# Substitutions in a minibinder against a DUF4251 protein

The target is the DUF4251 domain-containing protein from Kaistella.

Target sequence: MKTLFIQFLLLFLTSCATAQKTEDLRVVHEFSFSRENLFKEVQKKAAKNPVIKDLKITLPTPAGEEQFTLVEYNVGEKRVPGFYTFRGTSEDGQKILTLTIKQKSMSGMMRYNGQNFYIEKVKSAKNKYRLYLPKPLQNQENDHVK

Starting binder sequence: SELEKREADLRKAIRVRLAEFVEFSDTPEMLYKIIFSDMKDYAKAYGVSDEAMEKIFKEEFREFMARQAQ

Predicted starting complex, target first:
Amino acid sequence: MKTLFIQFLLLFLTSCATAQKTEDLRVVHEFSFSRENLFKEVQKKAAKNPVIKDLKITLPTPAGEEQFTLVEYNVGEKRVPGFYTFRGTSEDGQKILTLTIKQKSMSGMMRYNGQNFYIEKVKSAKNKYRLYLPKPLQNQENDHVK
Amino acid sequence: SELEKREADLRKAIRVRLAEFVEFSDTPEMLYKIIFSDMKDYAKAYGVSDEAMEKIFKEEFREFMARQAQ
């Protein structure tokens, strides 16, 4: 039993690497964003506050540009310089954003209408980011929400 | 040791991030990709080598996914 699970997991991880090479993205938006300016704002607030409770950021969403209000949290024992994590919601409460802001990039996840959208830096492009969906699952799940 | 403490904190951070994101990730591939990228940068801030971080992350991810399958 355990041997079969381990073999399945290993095959799964191998498939992940292969799928990552191919069409695993459906881009909803490409956008410019000054991560450097945001990072500087976060550093300034972090110097004054043990927890940042009111970071406001405007990002593209599938429904247009929206403002999010974010609250900082720590993934480890304490805040790590150069690695800040936030979670919060859009003003209308319909989108949940988790955002990681780093010295040279940012990344995140946005949940809206039961879908998970991902934010990542576009390679080889200064201040370019994309909001995208993963490739549909190969398990061929039908739209069960119908 | 100091290295053991840094690696233990890294393992804790990885577990926290995996648990937070599993319900928001559509596939294990996306979960792995997003969290690995974040934890690589986290590990550098803690002075853990890229090689050690990758080994630790793969161990933690494998164990996490095994627990999810139960």

All structures and binding effects here are computational predictions, with no experimental measurements behind them.

## 1. F21Q

In helix 1, binder Phe21 rests against target Thr98 and Met109. If F21Q is the only change, does binding stay the same?

Prediction: No, it decreases, and the starting design remains the incumbent, or best so far. The mutant has no reliable pose, but glutamine probably replaces the ring's nonpolar packing poorly.

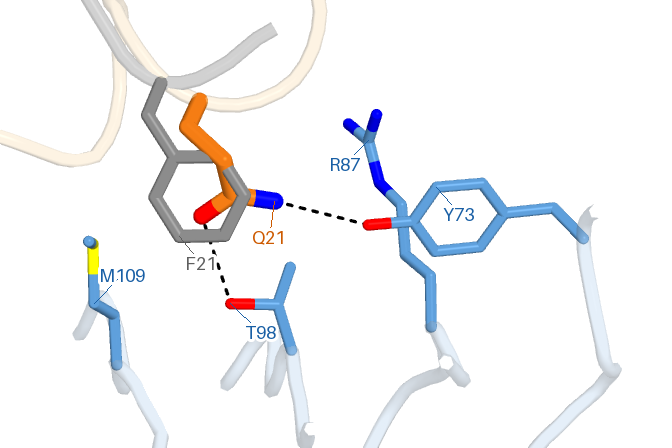
F21Q, with the old side chain gray, the new one orange, and target residues including Thr98 and Met109 blue. The close-ups each come from a single predicted structure, whose polar contacts are dashed; a bond that most other predictions lack is treated as absent in the text.

## 2. A13L, P28F, Y42K

Binder Ala13 touches target Val75. In helix 2, Pro28 has no steady partner, while Tyr42 meets target Val75, Val80 and Phe83. How does this mutant fare against the incumbent?

Prediction: It fares far worse and cannot be placed confidently. Lysine's charge may suit that hydrophobic patch badly, though the three effects are not separated.

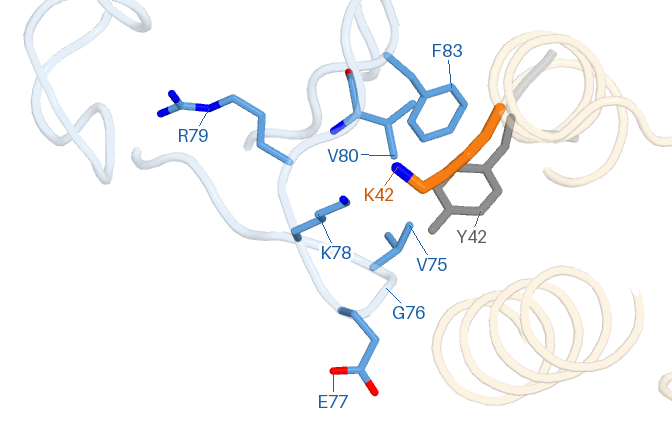
Y42K laid onto the incumbent's pose, near target Val75, Val80 and Phe83.

## 3. E20R, K33R, D38H

Binder Glu20 hydrogen-bonds to target Tyr73, and Lys33 pairs with target Glu120. Asp38, in helix 2, forms a salt bridge with target Lys102 and hydrogen bonds with Thr100 and Ser107. What do these substitutions do to the interaction?

Prediction: They loosen it greatly, leaving no dependable pose. Removing two carboxylates that have polar partners is a plausible cause.

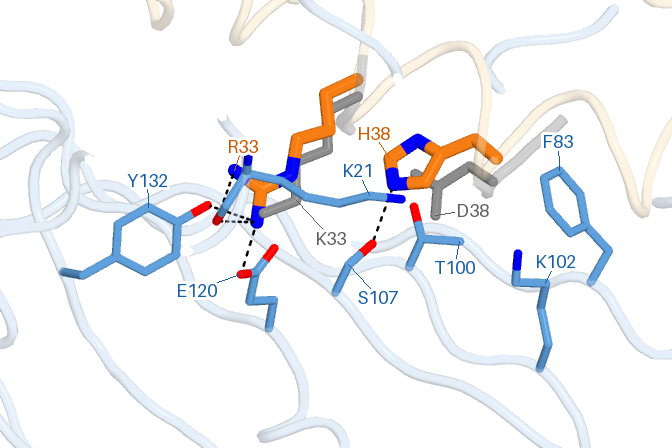
D38H and K33R with target Thr100, Lys102, Ser107 and Glu120.

## 4. A13L, D26A, M65I

Binder Ala13 lies against target Val75, loop residue Asp26 hydrogen-bonds to target Asn116 and Tyr118, and Met65 in helix 3 touches target Leu9. How do these substitutions change binding?

Prediction: They erode it severely, and the pose is uncertain. Crowding by Leu13 or loss of the aspartate's side-chain bond to target Asn116 could contribute.

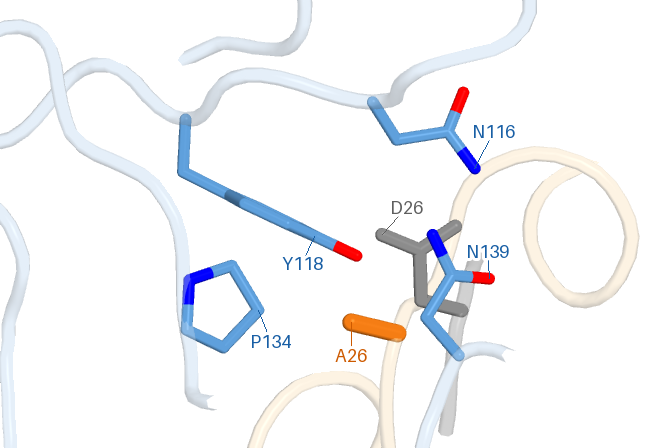
D26A with target Asn116, Tyr118 and Pro134.

## 5. R17M, S25A, M30Q

In helix 1, binder Arg17 touches target Val75 and hydrogen-bonds to Tyr73 and Thr100. Binder Ser25 grazes target Asn116 and Tyr118, while Met30 covers target Tyr118, Tyr132 and Pro134. Does this mutant weaken or strengthen the association?

Prediction: It does neither, so the incumbent stays. In a shifted pose, Met17 keeps only target Val75, Gln30 keeps only target Pro134, and Ala25 remains peripheral. New backbone hydrogen bonds from binder Glu23 and Phe24 may offset the losses.

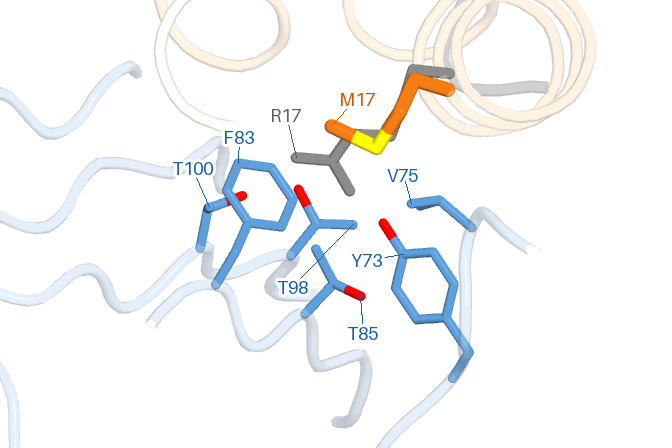
R17M with target Tyr73, Val75 and Thr100.

## 6. P28F

Binder Pro28, early in helix 2, makes no lasting target contact. With P28F as the only difference, does binding remain the same?

Prediction: Yes, roughly, and the substitution is not kept. Phe28 only brushes target Phe12. This suggests that A13L, Y42K or the combination causes the loss in mutant 2.

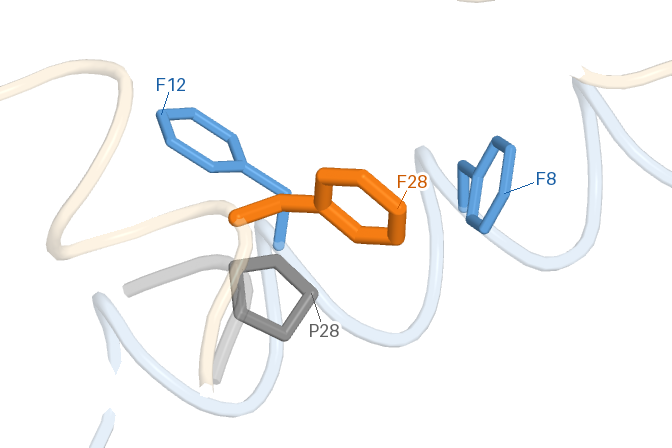
P28F with target Phe8 and Phe12.

## 7. D9N, R17S, D38H

Binder Asp9, in helix 1, bonds to the backbone of target Glu77 despite their like charges. Arg17 bonds to target Tyr73 and Thr100, and Asp38 to target Thr100, Lys102 and Ser107. How does this mutant compare with the incumbent?

Prediction: It fares far worse, with no trustworthy pose. Sharing D38H with mutant 3 makes that substitution a suspect, although neither mutant isolates it.

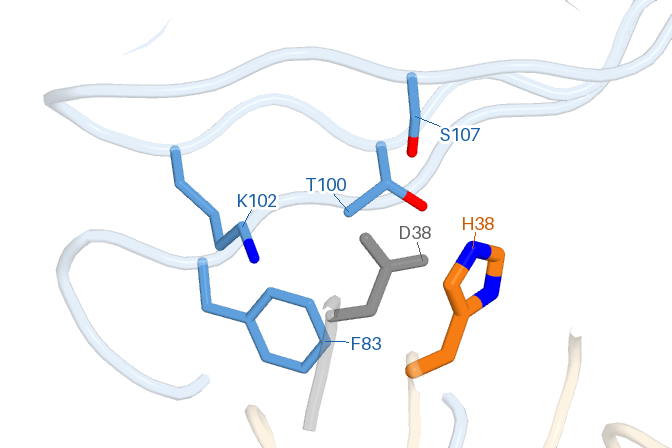
D38H with target Phe83, Thr100, Lys102 and Ser107.

## 8. R17G

Binder Arg17 lies along target Val75 and reaches Tyr73 and Thr100. What does R17G do to the interaction?

Prediction: It loosens it, and the new contacts cannot be assigned. Since methionine is tolerated in mutant 5, lost packing or glycine's tendency to destabilize helices seems a likelier cause than lost charge.

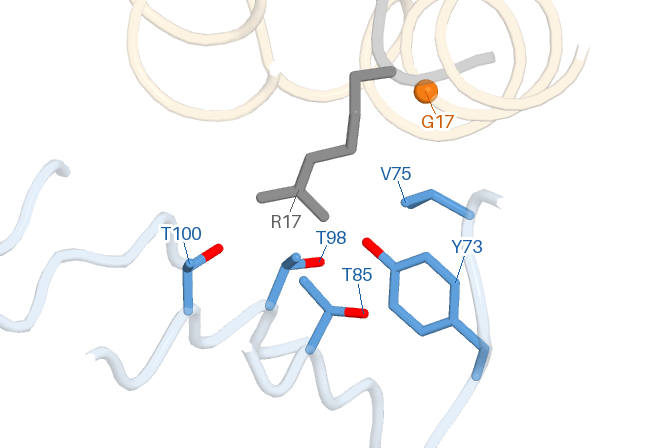
R17G with target Tyr73, Val75 and Thr100.

## 9. M30P

Near the start of helix 2, binder Met30 contacts target Tyr118, Tyr132 and Pro134. How does M30P change binding?

Prediction: It boosts binding greatly, and this mutant becomes the incumbent. Pro30 keeps the same partners, but the pose shifts. Binder Glu23 gains a salt bridge to target Arg111 and a backbone hydrogen bond to Asn116, while binder Phe24 and Asp26 lose their bonds to that asparagine. Proline often suits a helix's first turn, and its compact, rigid ring may seat this region better against the target's rings.

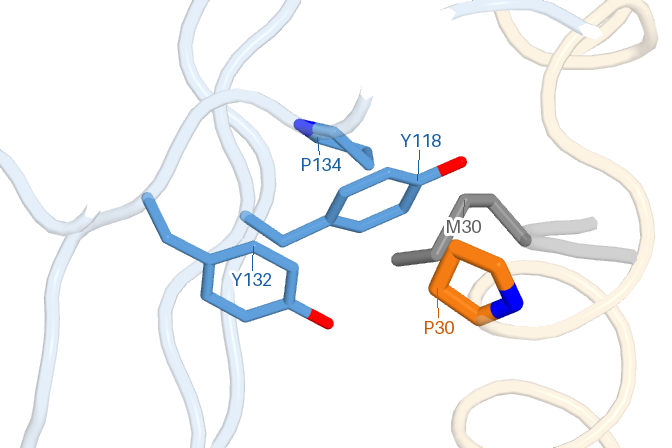
M30P with target Tyr118, Tyr132 and Pro134.

## 10. V16L, P30Y, L31F

Binder Val16 skims target Val75, Pro30 sits against target Tyr118, Tyr132 and Pro134, and Leu31 touches target Met109. Does this mutant weaken or strengthen the association?

Prediction: It weakens it sharply. Leu16 packs against target Val75 and Tyr30 adds a bond to the backbone of target Lys135, but Phe31 scarcely reaches target Met109 and binder Glu23 loses its salt bridge. The bulkier residues may disturb the fit despite the added contacts.

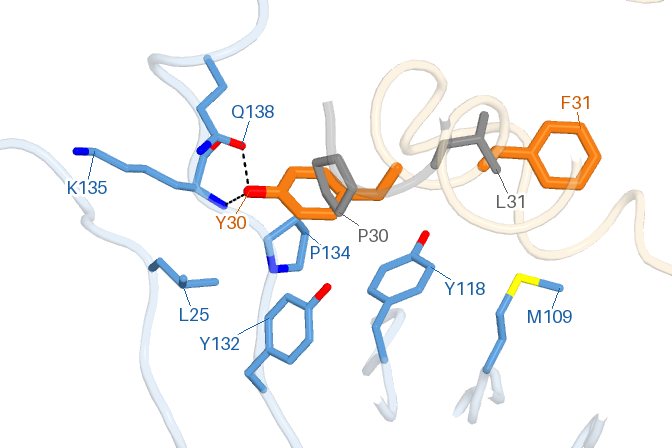
P30Y and L31F with target Met109, Tyr118, Tyr132, Pro134 and Lys135.

## 11. P28I, Y42E, R62M

Binder Pro28 now touches target Phe12 and Leu137, Tyr42 covers target Val75, Val80 and Phe83, and Arg62 in helix 3 meets target Leu9. With these three substitutions, does binding stay the same?

Prediction: No, it decreases steeply, and no clear pose emerges. As in mutant 2, a charge facing the hydrophobic patch may be responsible, but the accompanying substitutions could matter too.

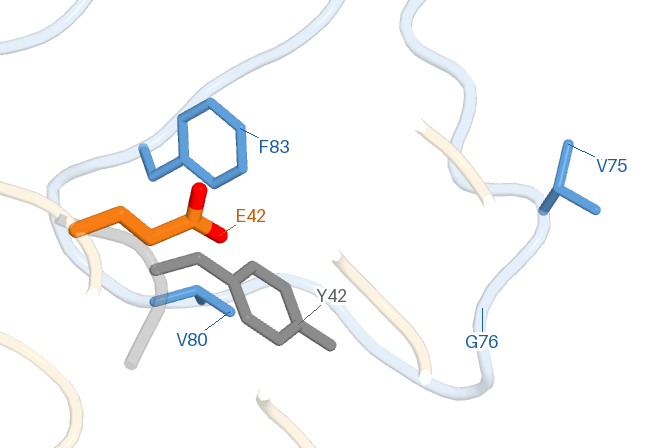
Y42E with target Val75, Val80 and Phe83.

## 12. D38N

Binder Asp38 rests on target Phe83 and Thr100, pairs with Lys102 and hydrogen-bonds to Ser107. How does D38N fare against the incumbent?

Prediction: It fares far worse and has no convincing pose. Asparagine is nearly the same size but neutral, so the carboxylate's charge and hydrogen-bond acceptors appear to be what this site needs.

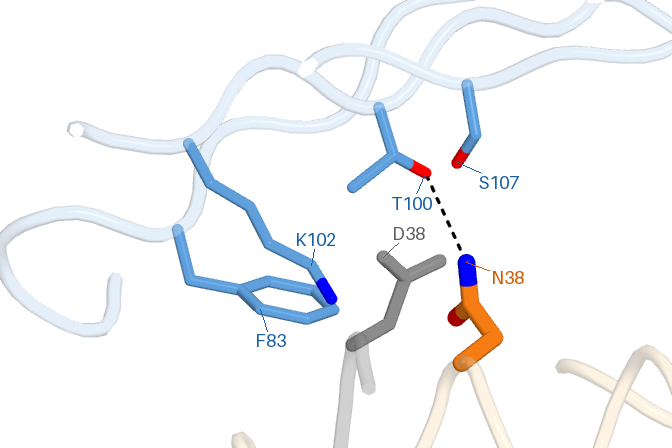
D38N with target Phe83, Thr100, Lys102 and Ser107.

## 13. F21W

Binder Phe21 still presses against target Thr98 and Met109. What does F21W do to the interaction?

Prediction: It loosens it greatly. Trp21 keeps both partners and adds target Gly108, but binder Glu23 loses its links to target Arg111 and Asn116. The larger ring may displace the neighboring binder loop.

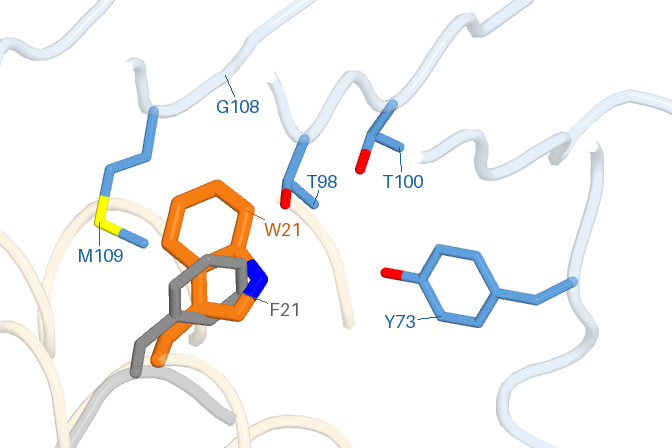
F21W with target Thr98, Gly108 and Met109.

## 14. A13W

In helix 1, binder Ala13 contacts only target Val75. How does A13W change binding?

Prediction: It erodes binding. Trp13 spreads over target Tyr73, Asn74, Val75 and Thr85, and the pose shifts. Binder Arg17 leaves target Val75 and binder Glu20 leaves target Tyr73, suggesting that tryptophan gains its contacts at its neighbors' expense.

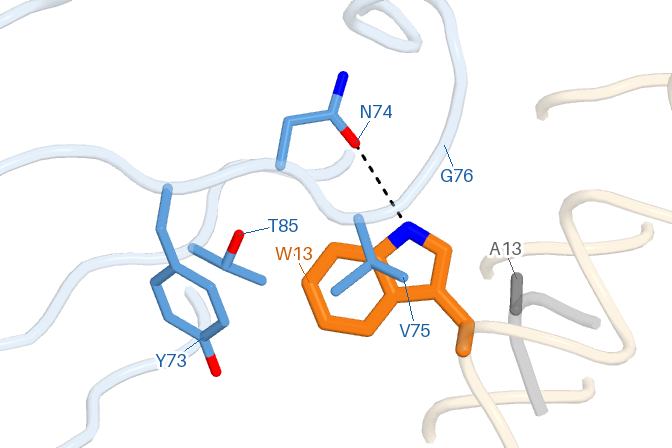
A13W with target Tyr73, Asn74, Val75 and Thr85.

## 15. E23D, F24L, D38K

In the binder's loop, Glu23 pairs with target Arg111, and Phe24 lies on target Met109, Asn116 and Tyr118. Binder Asp38 pairs with target Lys102. Does this mutant weaken or strengthen the association?

Prediction: It weakens it severely, leaving the pose unresolved. Given the D38N result, reversing the charge beside target Lys102 could suffice, though the smaller loop residues may add to the loss.

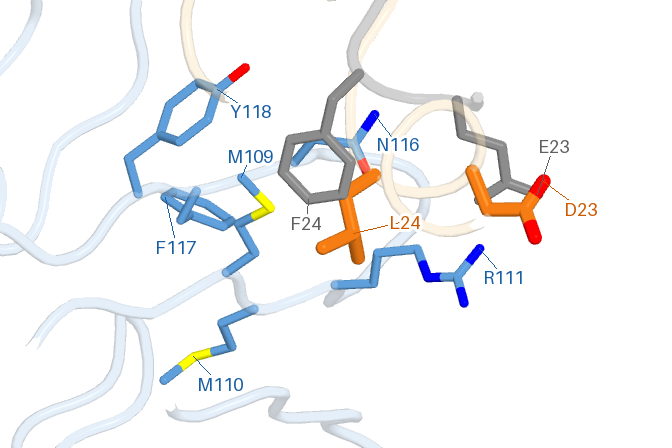
F24L and E23D laid onto the incumbent's pose, near target Met109, Arg111, Asn116 and Tyr118.

## 16. R17Y, L31V, Y42I

Binder Arg17 contacts target Val75 and Thr100, Leu31 touches target Met109, and Tyr42 spans target Val75, Val80 and Phe83. If only these residues change, does binding remain the same?

Prediction: No, it falls a long way. In a shifted pose, Tyr17 adds target Phe83 and Thr85, Val31 moves to target Tyr118, and Ile42 retains only target Phe83. Poorer hydrophobic coverage and two new beta-branched residues in helix 2 may both contribute.

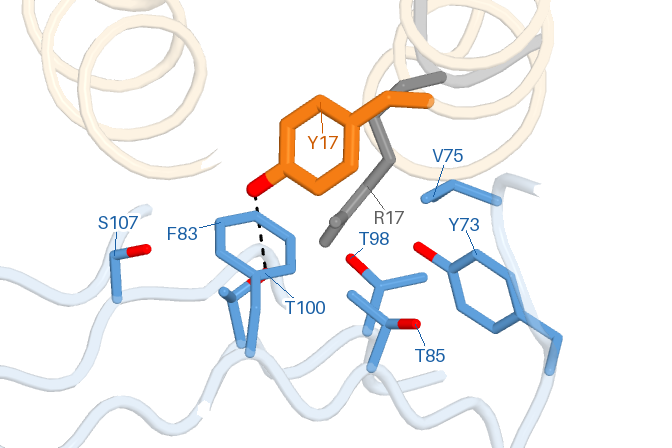
R17Y with target Val75, Phe83, Thr85 and Thr100.

## 17. R17M, F21N, A45L

Binder Arg17 contacts target Val75 and Thr100, Phe21 meets target Thr98 and Met109, and Ala45 in helix 2 hardly reaches target Val80. How does this mutant fare against the incumbent?

Prediction: It fares better and becomes the incumbent, retaining M30P. Met17 nestles against target Tyr73, Val75 and Thr85, and Leu45 against target Val80. Asn21 keeps the ring's partners and adds a hydrogen bond to target Thr98, while binder Glu23 switches its salt bridge from target Arg111 to Arg87. Broader nonpolar packing and the new bond may explain the gain, but no single substitution can be credited.

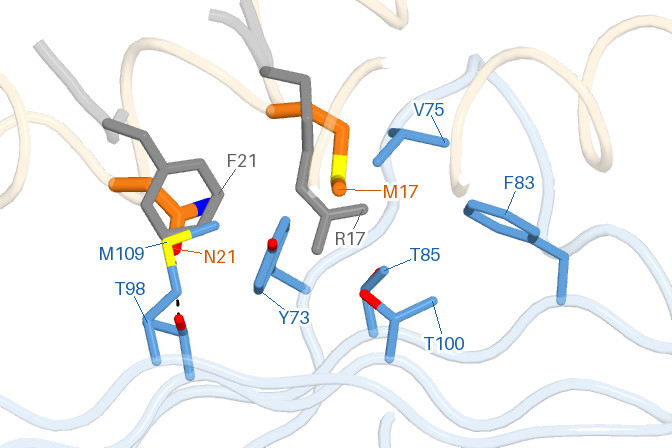
R17M and F21N with target Tyr73, Val75, Thr85, Thr98 and Met109.

## 18. K33R, S37D, E63A

In helix 2, binder Lys33 pairs with target Glu120 near Arg130, and Ser37 grazes target Lys102. Binder Glu63, in helix 3, has no steady partner. What do these substitutions do to the interaction?

Prediction: Nothing notable; the interaction holds and the incumbent stays. Arg33 keeps the salt bridge and adds a hydrogen bond to target Tyr132, Asp37 remains marginal, and Ala63 stays clear. Conserving the charge pair probably accounts for the similar result.

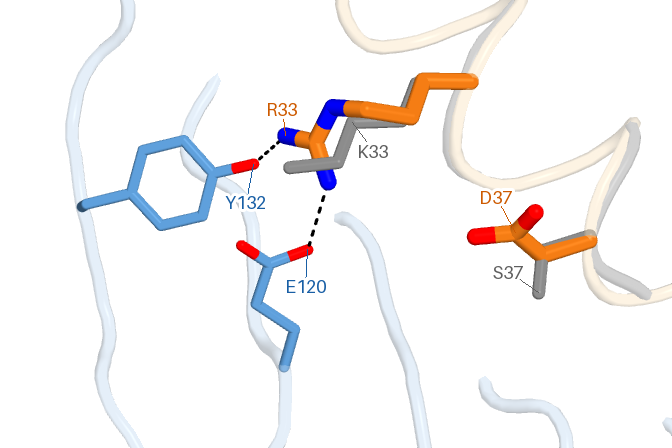
K33R and S37D with target Glu120 and Tyr132, the incumbent laid onto the mutant's pose.

## What this target wants from a binder

Mutant 17 is the best overall, carrying R17M, F21N, M30P and A45L. It is predicted to bind far better than the start, with a confidently modelled interface.

Final sequence: SELEKREADLRKAIRVMLAENVEFSDTPEPLYKIIFSDMKDYAKLYGVSDEAMEKIFKEEFREFMARQAQ

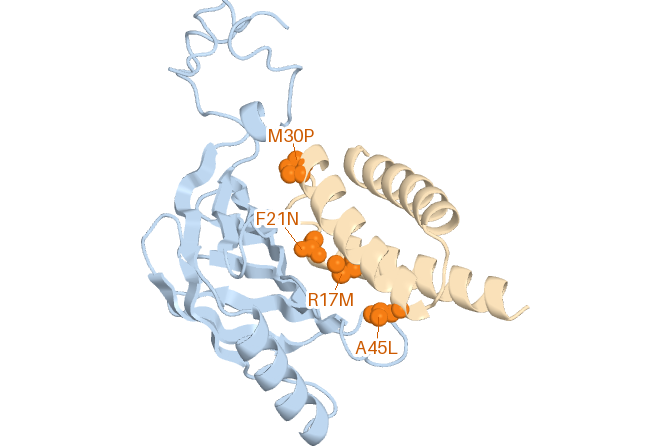
The final complex, with the target pale blue, the binder pale orange and side chains that differ from the start as orange spheres.

The predictions most clearly favor two residues in binder helix 2: a compact Pro30 against target Tyr118 and Pro134, and a negatively charged Asp38 beside target Thr100, Lys102 and Ser107. Single substitutions support both.

Combined substitutions suggest that target Tyr73, Val75, Val80 and Phe83 prefer broad, uncharged packing, supplied by binder Met17, Tyr42 and Leu45. In that setting, binder Asn21 suits target Thr98. The favored design also lays binder Phe24 against target Met109 and pairs binder Glu23, Asp26, Lys33 and Asp41 with target Arg87, Arg111, Glu120 and Lys102, respectively, though none of these positions is tested alone.

In the binder, the predictions disfavor tryptophan at 13 or 21, glutamine at 21, glycine at 17, loss of the charge at 38 and, less certainly, a charge at 42. They favor side chains that fit alongside their neighbors over bulky ones that simply touch more of the target.